Scientist: The target is 2-amino-4-hydroxy-6-hydroxymethyldihydropteridine diphosphokinase from Parabacteroides: MNRKEMFGNQIIIALGSNTNPRQNMERASSAIELLLPDIRWSEAVYTAPEACSNPALFLNRVGIAHTSLPVADLIRHFKQIERALGRVPENKHQGIISIDIDLLQWNSELLKPDDMQRGYIKEGIRQLSDRRV

The starting nanobody, numbered sequentially along its chain, is: QVQLQESGGGLVQAGGSLRLSCAASGSISSKYILTWYRQAPGKQREWVATMFGDVFIAYASSVEGRFTLSRDNAKNTVYLQMNSLKPEDTAVYYCNLFQKYRDYWGQGTQVTVSS

Where does it sit?

Colleague: On a largely helical surface, around target residues R27 to L35 and R76 to L85, with neighbouring loops. The binder's K31 in CDR1 rests on the target's L34, F52 in CDR2 on A31, and F98 and Y101 in CDR3 on H77 and L69. All structures and binding outcomes here are computed, not measured. Each round is compared with the template, the best design so far.

Scientist: Is the binder predicted to bind better with Y32F+F52E+F56L?

Colleague: No, worse. Binder Y32 grazes the target's L34, F52 lies against A31, and F56 brushes S30 and L85; the variant has no reliable pose. A charge facing nonpolar A31 may be costly, but the three substitutions can't be separated.

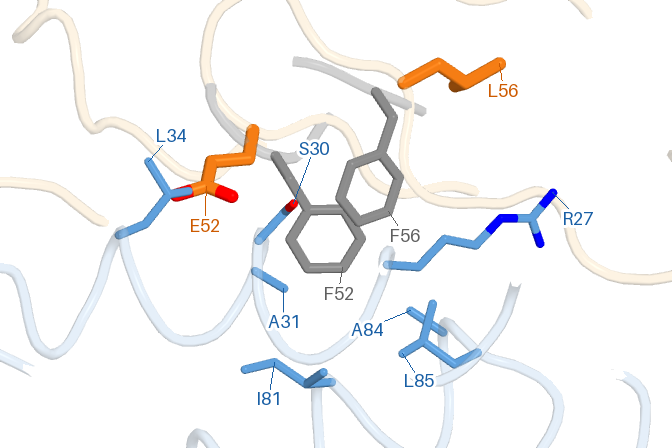
F52E+F56L on the template's pose near target A31 and L85, with old side chains gray, new ones orange and target residues blue. Dashes in these pictures mark polar contacts in a single prediction; some don't hold up in repeat predictions, and the text doesn't count them.

Scientist: What's the likely effect of Y101F?

Colleague: Likely no real change. The tyrosine leans on the target's L69, and phenylalanine keeps the ring without the hydroxyl. Its placement is uncertain, so this says little about the hydroxyl's role.

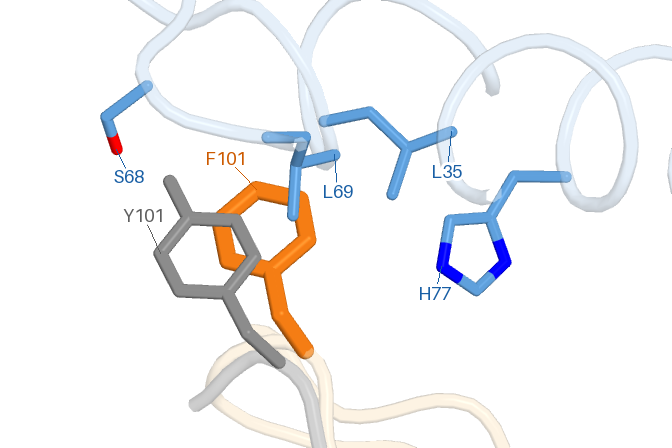
Y101F on the template's pose, near target L35, L69 and H77.

Scientist: What's F98Y likely to do to binding?

Colleague: Likely nothing. F98 sits against the target's H77, and adding a hydroxyl brings no evident benefit. Again the pose is too uncertain to assign new contacts.

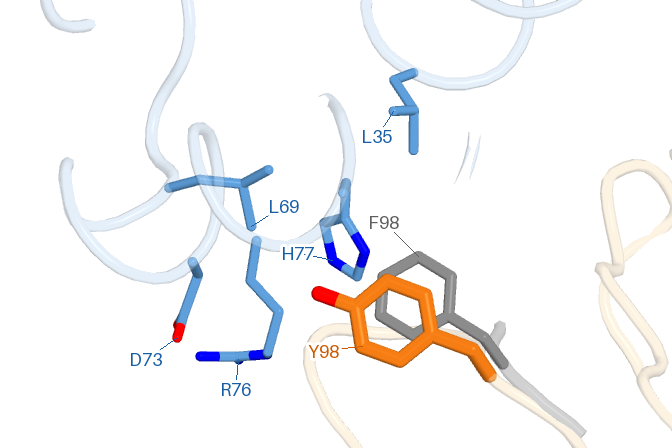
F98Y on the template's pose, near target L69, R76 and H77.

Scientist: Claim: the K31I variant and the template bind about equally. True or false?

Colleague: True, as predicted. Both side chains rest on the target's L34, so in this pose isoleucine may simply stand in for lysine's hydrocarbon stem.

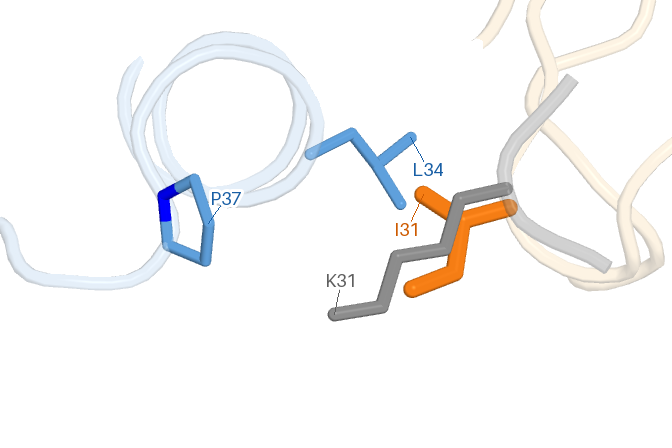
K31I beside target L34 and P37.

Scientist: Is binding expected to improve with F56A?

Colleague: Yes, greatly, and this becomes the template. The phenylalanine only skims the target's S30 and L85, and alanine lightly touches R27, A84 and L85. But the binder shifts: its T50 gains a hydrogen bond to the target's Q80, and its F52 now meets Q80 and I81. The bulky ring was probably keeping CDR2 from settling against the helix.

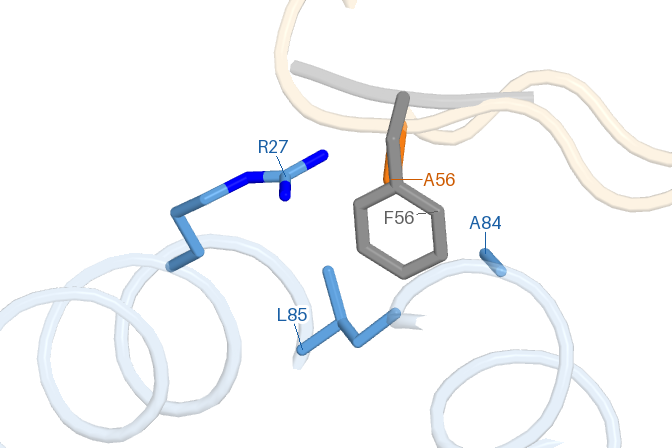
F56A near target R27, A84 and L85, with the old binder laid onto the new pose.

Scientist: What's the likely effect of F52D+F98L+Y101F?

Colleague: Likely a large loss, with no dependable pose. In the template, F52 contacts the target's A31, Q80 and I81, F98 covers L35 and L69, and Y101 lies on P37 and hydrogen-bonds to D38. Two rings and a hydroxyl go at once, so no single substitution takes the blame.

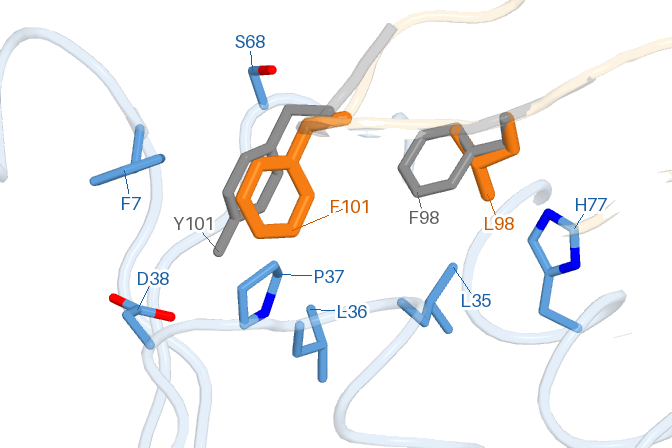
F98L+Y101F on the template's pose, near target L35, P37 and D38.

Scientist: What's I33Y likely to do to binding?

Colleague: Likely diminish it sharply. This CDR1 isoleucine nestles against the target's L34 and L35, a good nonpolar match. The variant can't be placed confidently, perhaps because tyrosine is too long for the space.

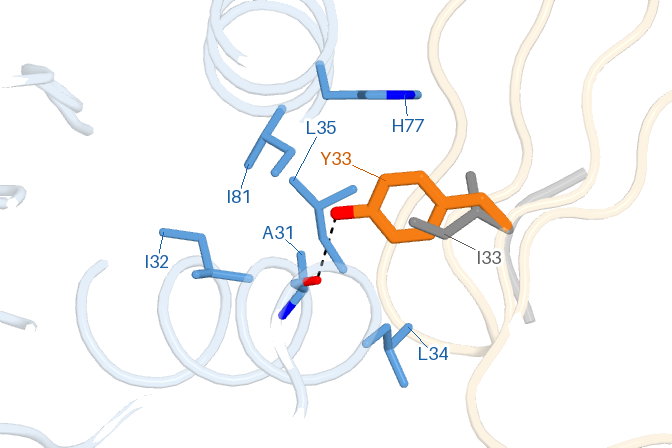
I33Y among target L34, L35, H77 and I81.

Scientist: Claim: the V55I+A56M+Y101K variant and the template bind about equally. True or false?

Colleague: False; it is predicted to bind far worse, and no clear pose emerges. Binder V55 lies against the target's R27 and S30, with a backbone hydrogen bond to R27. Methionine restores bulk at 56, and lysine removes the ring that meets the target's P37. Either could hurt, but neither is isolated.

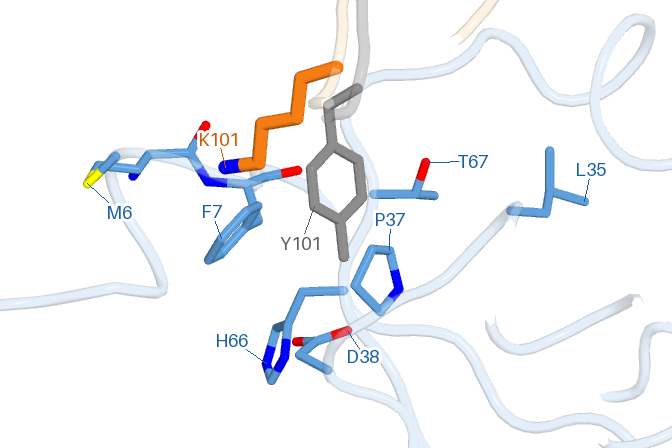
Y101K on the template's pose, near target P37 and D38.

Scientist: Is the binder predicted to bind better with Y101H?

Colleague: No, worse. Histidine keeps the contact with the target's P37 but loses the hydrogen bond to D38. The shorter ring probably can't reach as far as tyrosine's hydroxyl.

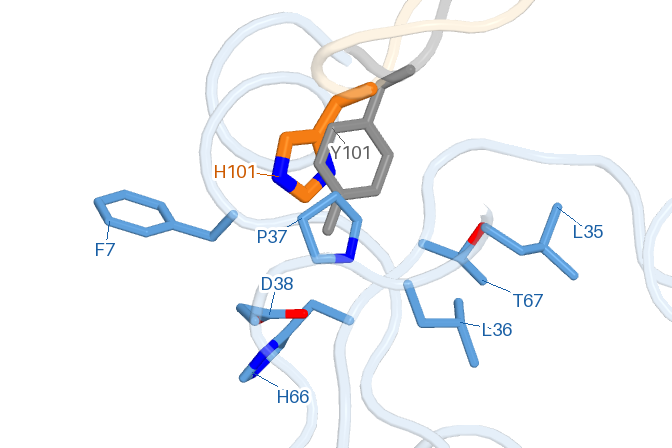
Y101H beside target P37 and D38.

Scientist: What's the likely effect of V55F?

Colleague: Likely a heavy loss. Valine holds its backbone close enough to bond with the target's R27 while touching S30. Phenylalanine gives no trustworthy pose, and its ring may crowd that helix.

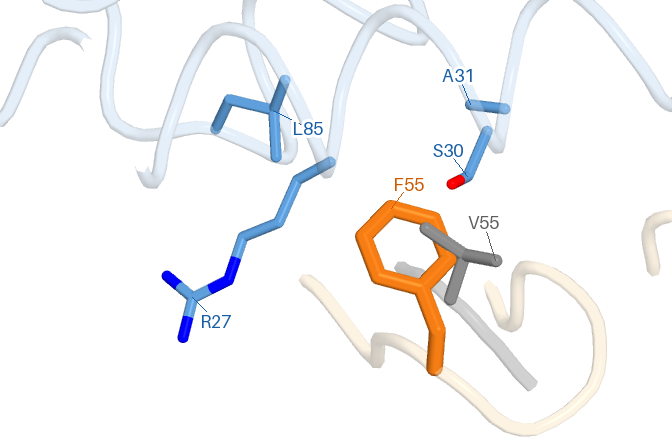
V55F near target R27, S30 and A31.

Scientist: What's T50Y likely to do to binding?

Colleague: Likely diminish it greatly. This small CDR2 threonine hydrogen-bonds to the target's Q80. Tyrosine carries its hydroxyl much farther out and presumably doesn't fit, though the variant's pose is unresolved.

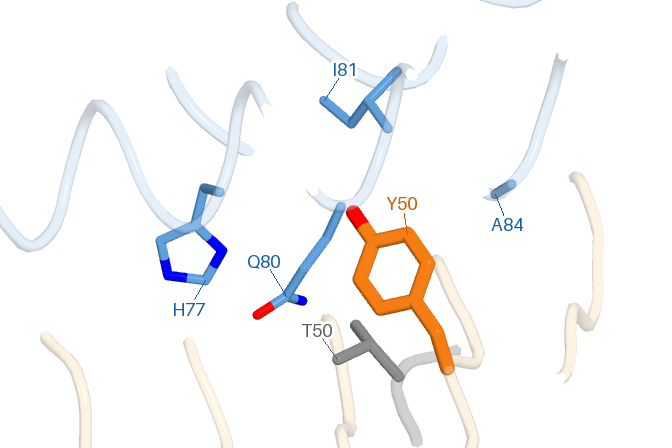
T50Y near target H77, Q80 and I81.

Scientist: Claim: the V55Q variant and the template bind about equally. True or false?

Colleague: False; predicted binding is far worse. The backbone bond to the target's R27 survives, while the side chain moves from R27 and S30 to S30 and A31. That hardly explains so large a drop, though a polar amide may suit this spot poorly.

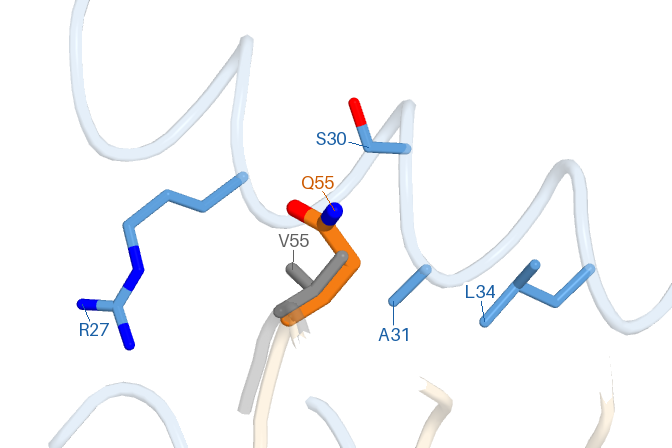
V55Q near target R27, S30 and A31.

Scientist: Is binding expected to improve with I57Y?

Colleague: No, it stays about the same. Either CDR2 side chain only grazes the target's A84, so it probably points mostly away from the interface. Binder I33 picks up the target's H77, with no clear benefit.

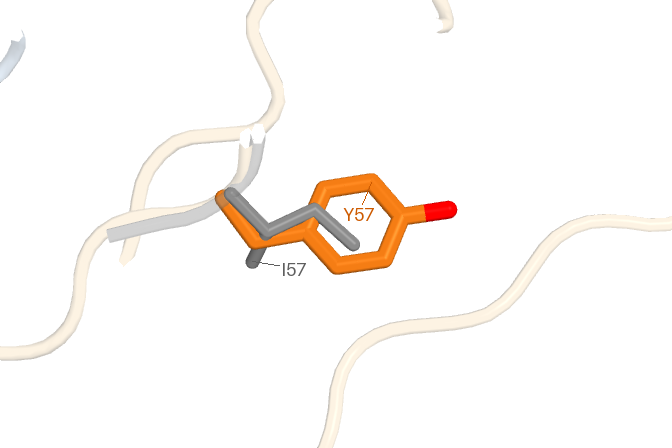
I57Y, with no target residue close enough to be drawn.

Scientist: What's the likely effect of A56W?

Colleague: Likely a large loss. Tryptophan presses on the target's R27 and S30, more contact than alanine makes, but the binder shifts. Its T50 and W47 both lose the target's Q80, and its I33 loses L35. Its W47 finds A84, while F98 and Y101 return to their starting partners. Bulk here seems to lever the binder out of its better pose.

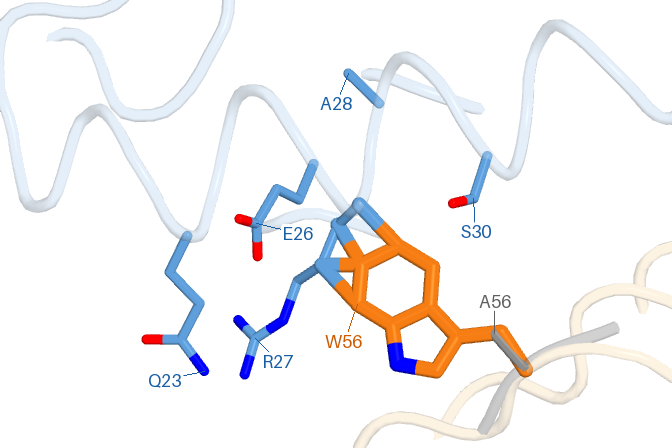
A56W near target R27 and S30, with the old binder laid onto the new pose.

Scientist: What's K31R+Y59K+K100N likely to do to binding?

Colleague: Likely enhance it, and all three carry forward into the template. Arginine keeps lysine's contact with the target's L34. Position 59 gives up a backbone hydrogen bond to the target's R83 for a light touch, and N100 in CDR3 brushes P37, where lysine had no steady partner. Binder I33 also gains the target's H77. These small changes don't reveal which substitution helps.

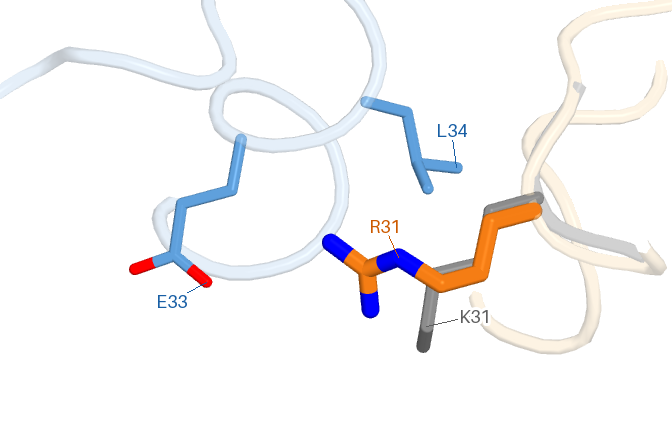
K31R beside target E33 and L34.

Scientist: Claim: the R31L variant and the template bind about equally. True or false?

Colleague: False; it is modelled as far worse. Leucine still rests on the target's L34, but binder I33 and F52 both lose H77. Arginine's length or charge may steady this pose, with the target's E33 nearby. K31I was neutral in the starting design, so any such preference appears to depend on context.

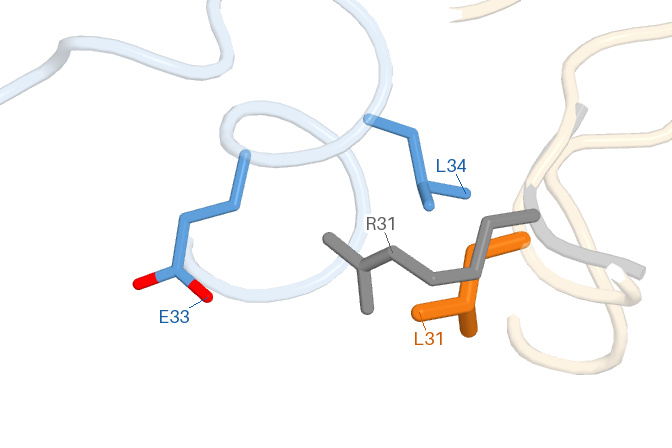
R31L beside target E33 and L34.

Scientist: Is the binder predicted to bind better with V55I?

Colleague: No, about the same. Isoleucine preserves the backbone bond to the target's R27 and the contacts with R27 and S30, and adds A31 and L34. A branched aliphatic side chain seems to suffice, which suggests V55I was not the main problem in V55I+A56M+Y101K.

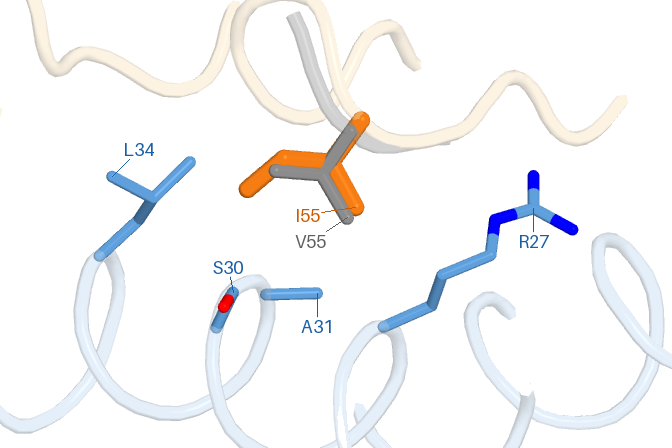
V55I near target R27, S30, A31 and L34.

Scientist: What's the likely effect of T50L+A56G+Y101K?

Colleague: Likely a severe loss, without a credible pose. Leucine can't make T50's hydrogen bond to the target's Q80, glycine may loosen CDR2, and lysine replaces a ring now lying across the target's L36, P37, T67 and L69. Their separate costs are unknown.

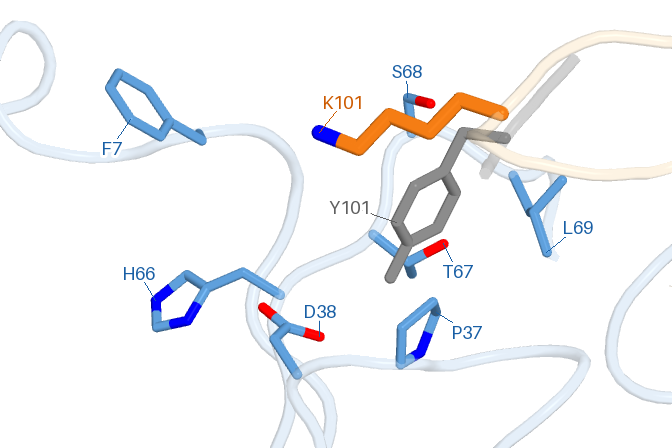
Y101K on the template's pose, near target P37, T67 and L69.

Scientist: Which design comes out best overall?

Colleague: The one carrying K31R+F56A+Y59K+K100N, with a confidently modelled interface and far better predicted binding than the start: QVQLQESGGGLVQAGGSLRLSCAASGSISSRYILTWYRQAPGKQREWVATMFGDVAIAKASSVEGRFTLSRDNAKNTVYLQMNSLKPEDTAVYYCNLFQNYRDYWGQGTQVTVSS

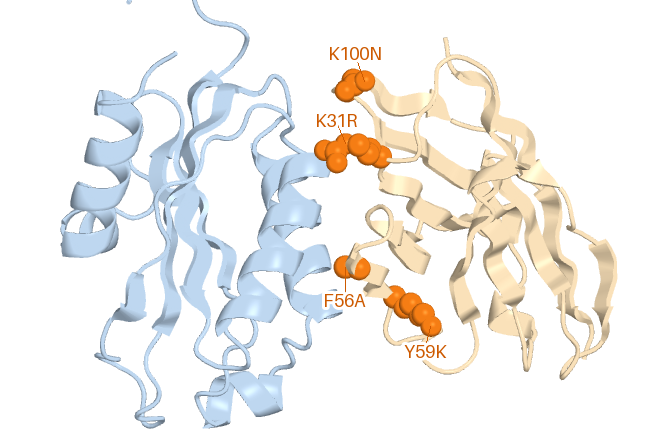
The final complex, with the target pale blue, the binder pale orange and side chains that differ from the start as orange spheres.

Scientist: So what does this target want from a binder?

Colleague: The predictions favor a close fit against both helical stretches. In CDR2, that means a small alanine at 56, threonine at 50 to bond with the target's Q80, and valine or isoleucine at 55 against R27 and S30. The best design also keeps F52 over the target's A31, H77, Q80 and I81. Binder A58 and framework W47 add contact with the target's Q80, and framework Y37 hydrogen-bonds to its R76.

In CDR1, the predictions favor isoleucine at 33 against the target's L34, L35 and H77, and arginine over leucine at 31. In CDR3, F98 covers the target's L35 and L69, and tyrosine does better than histidine at 101, beside P37.

They disfavor large rings at binder positions 33, 50, 55 and 56, and glutamine at 55. Extra contact is no reason in itself to enlarge a side chain: the biggest predicted gain comes from shrinking one that hardly touches the target.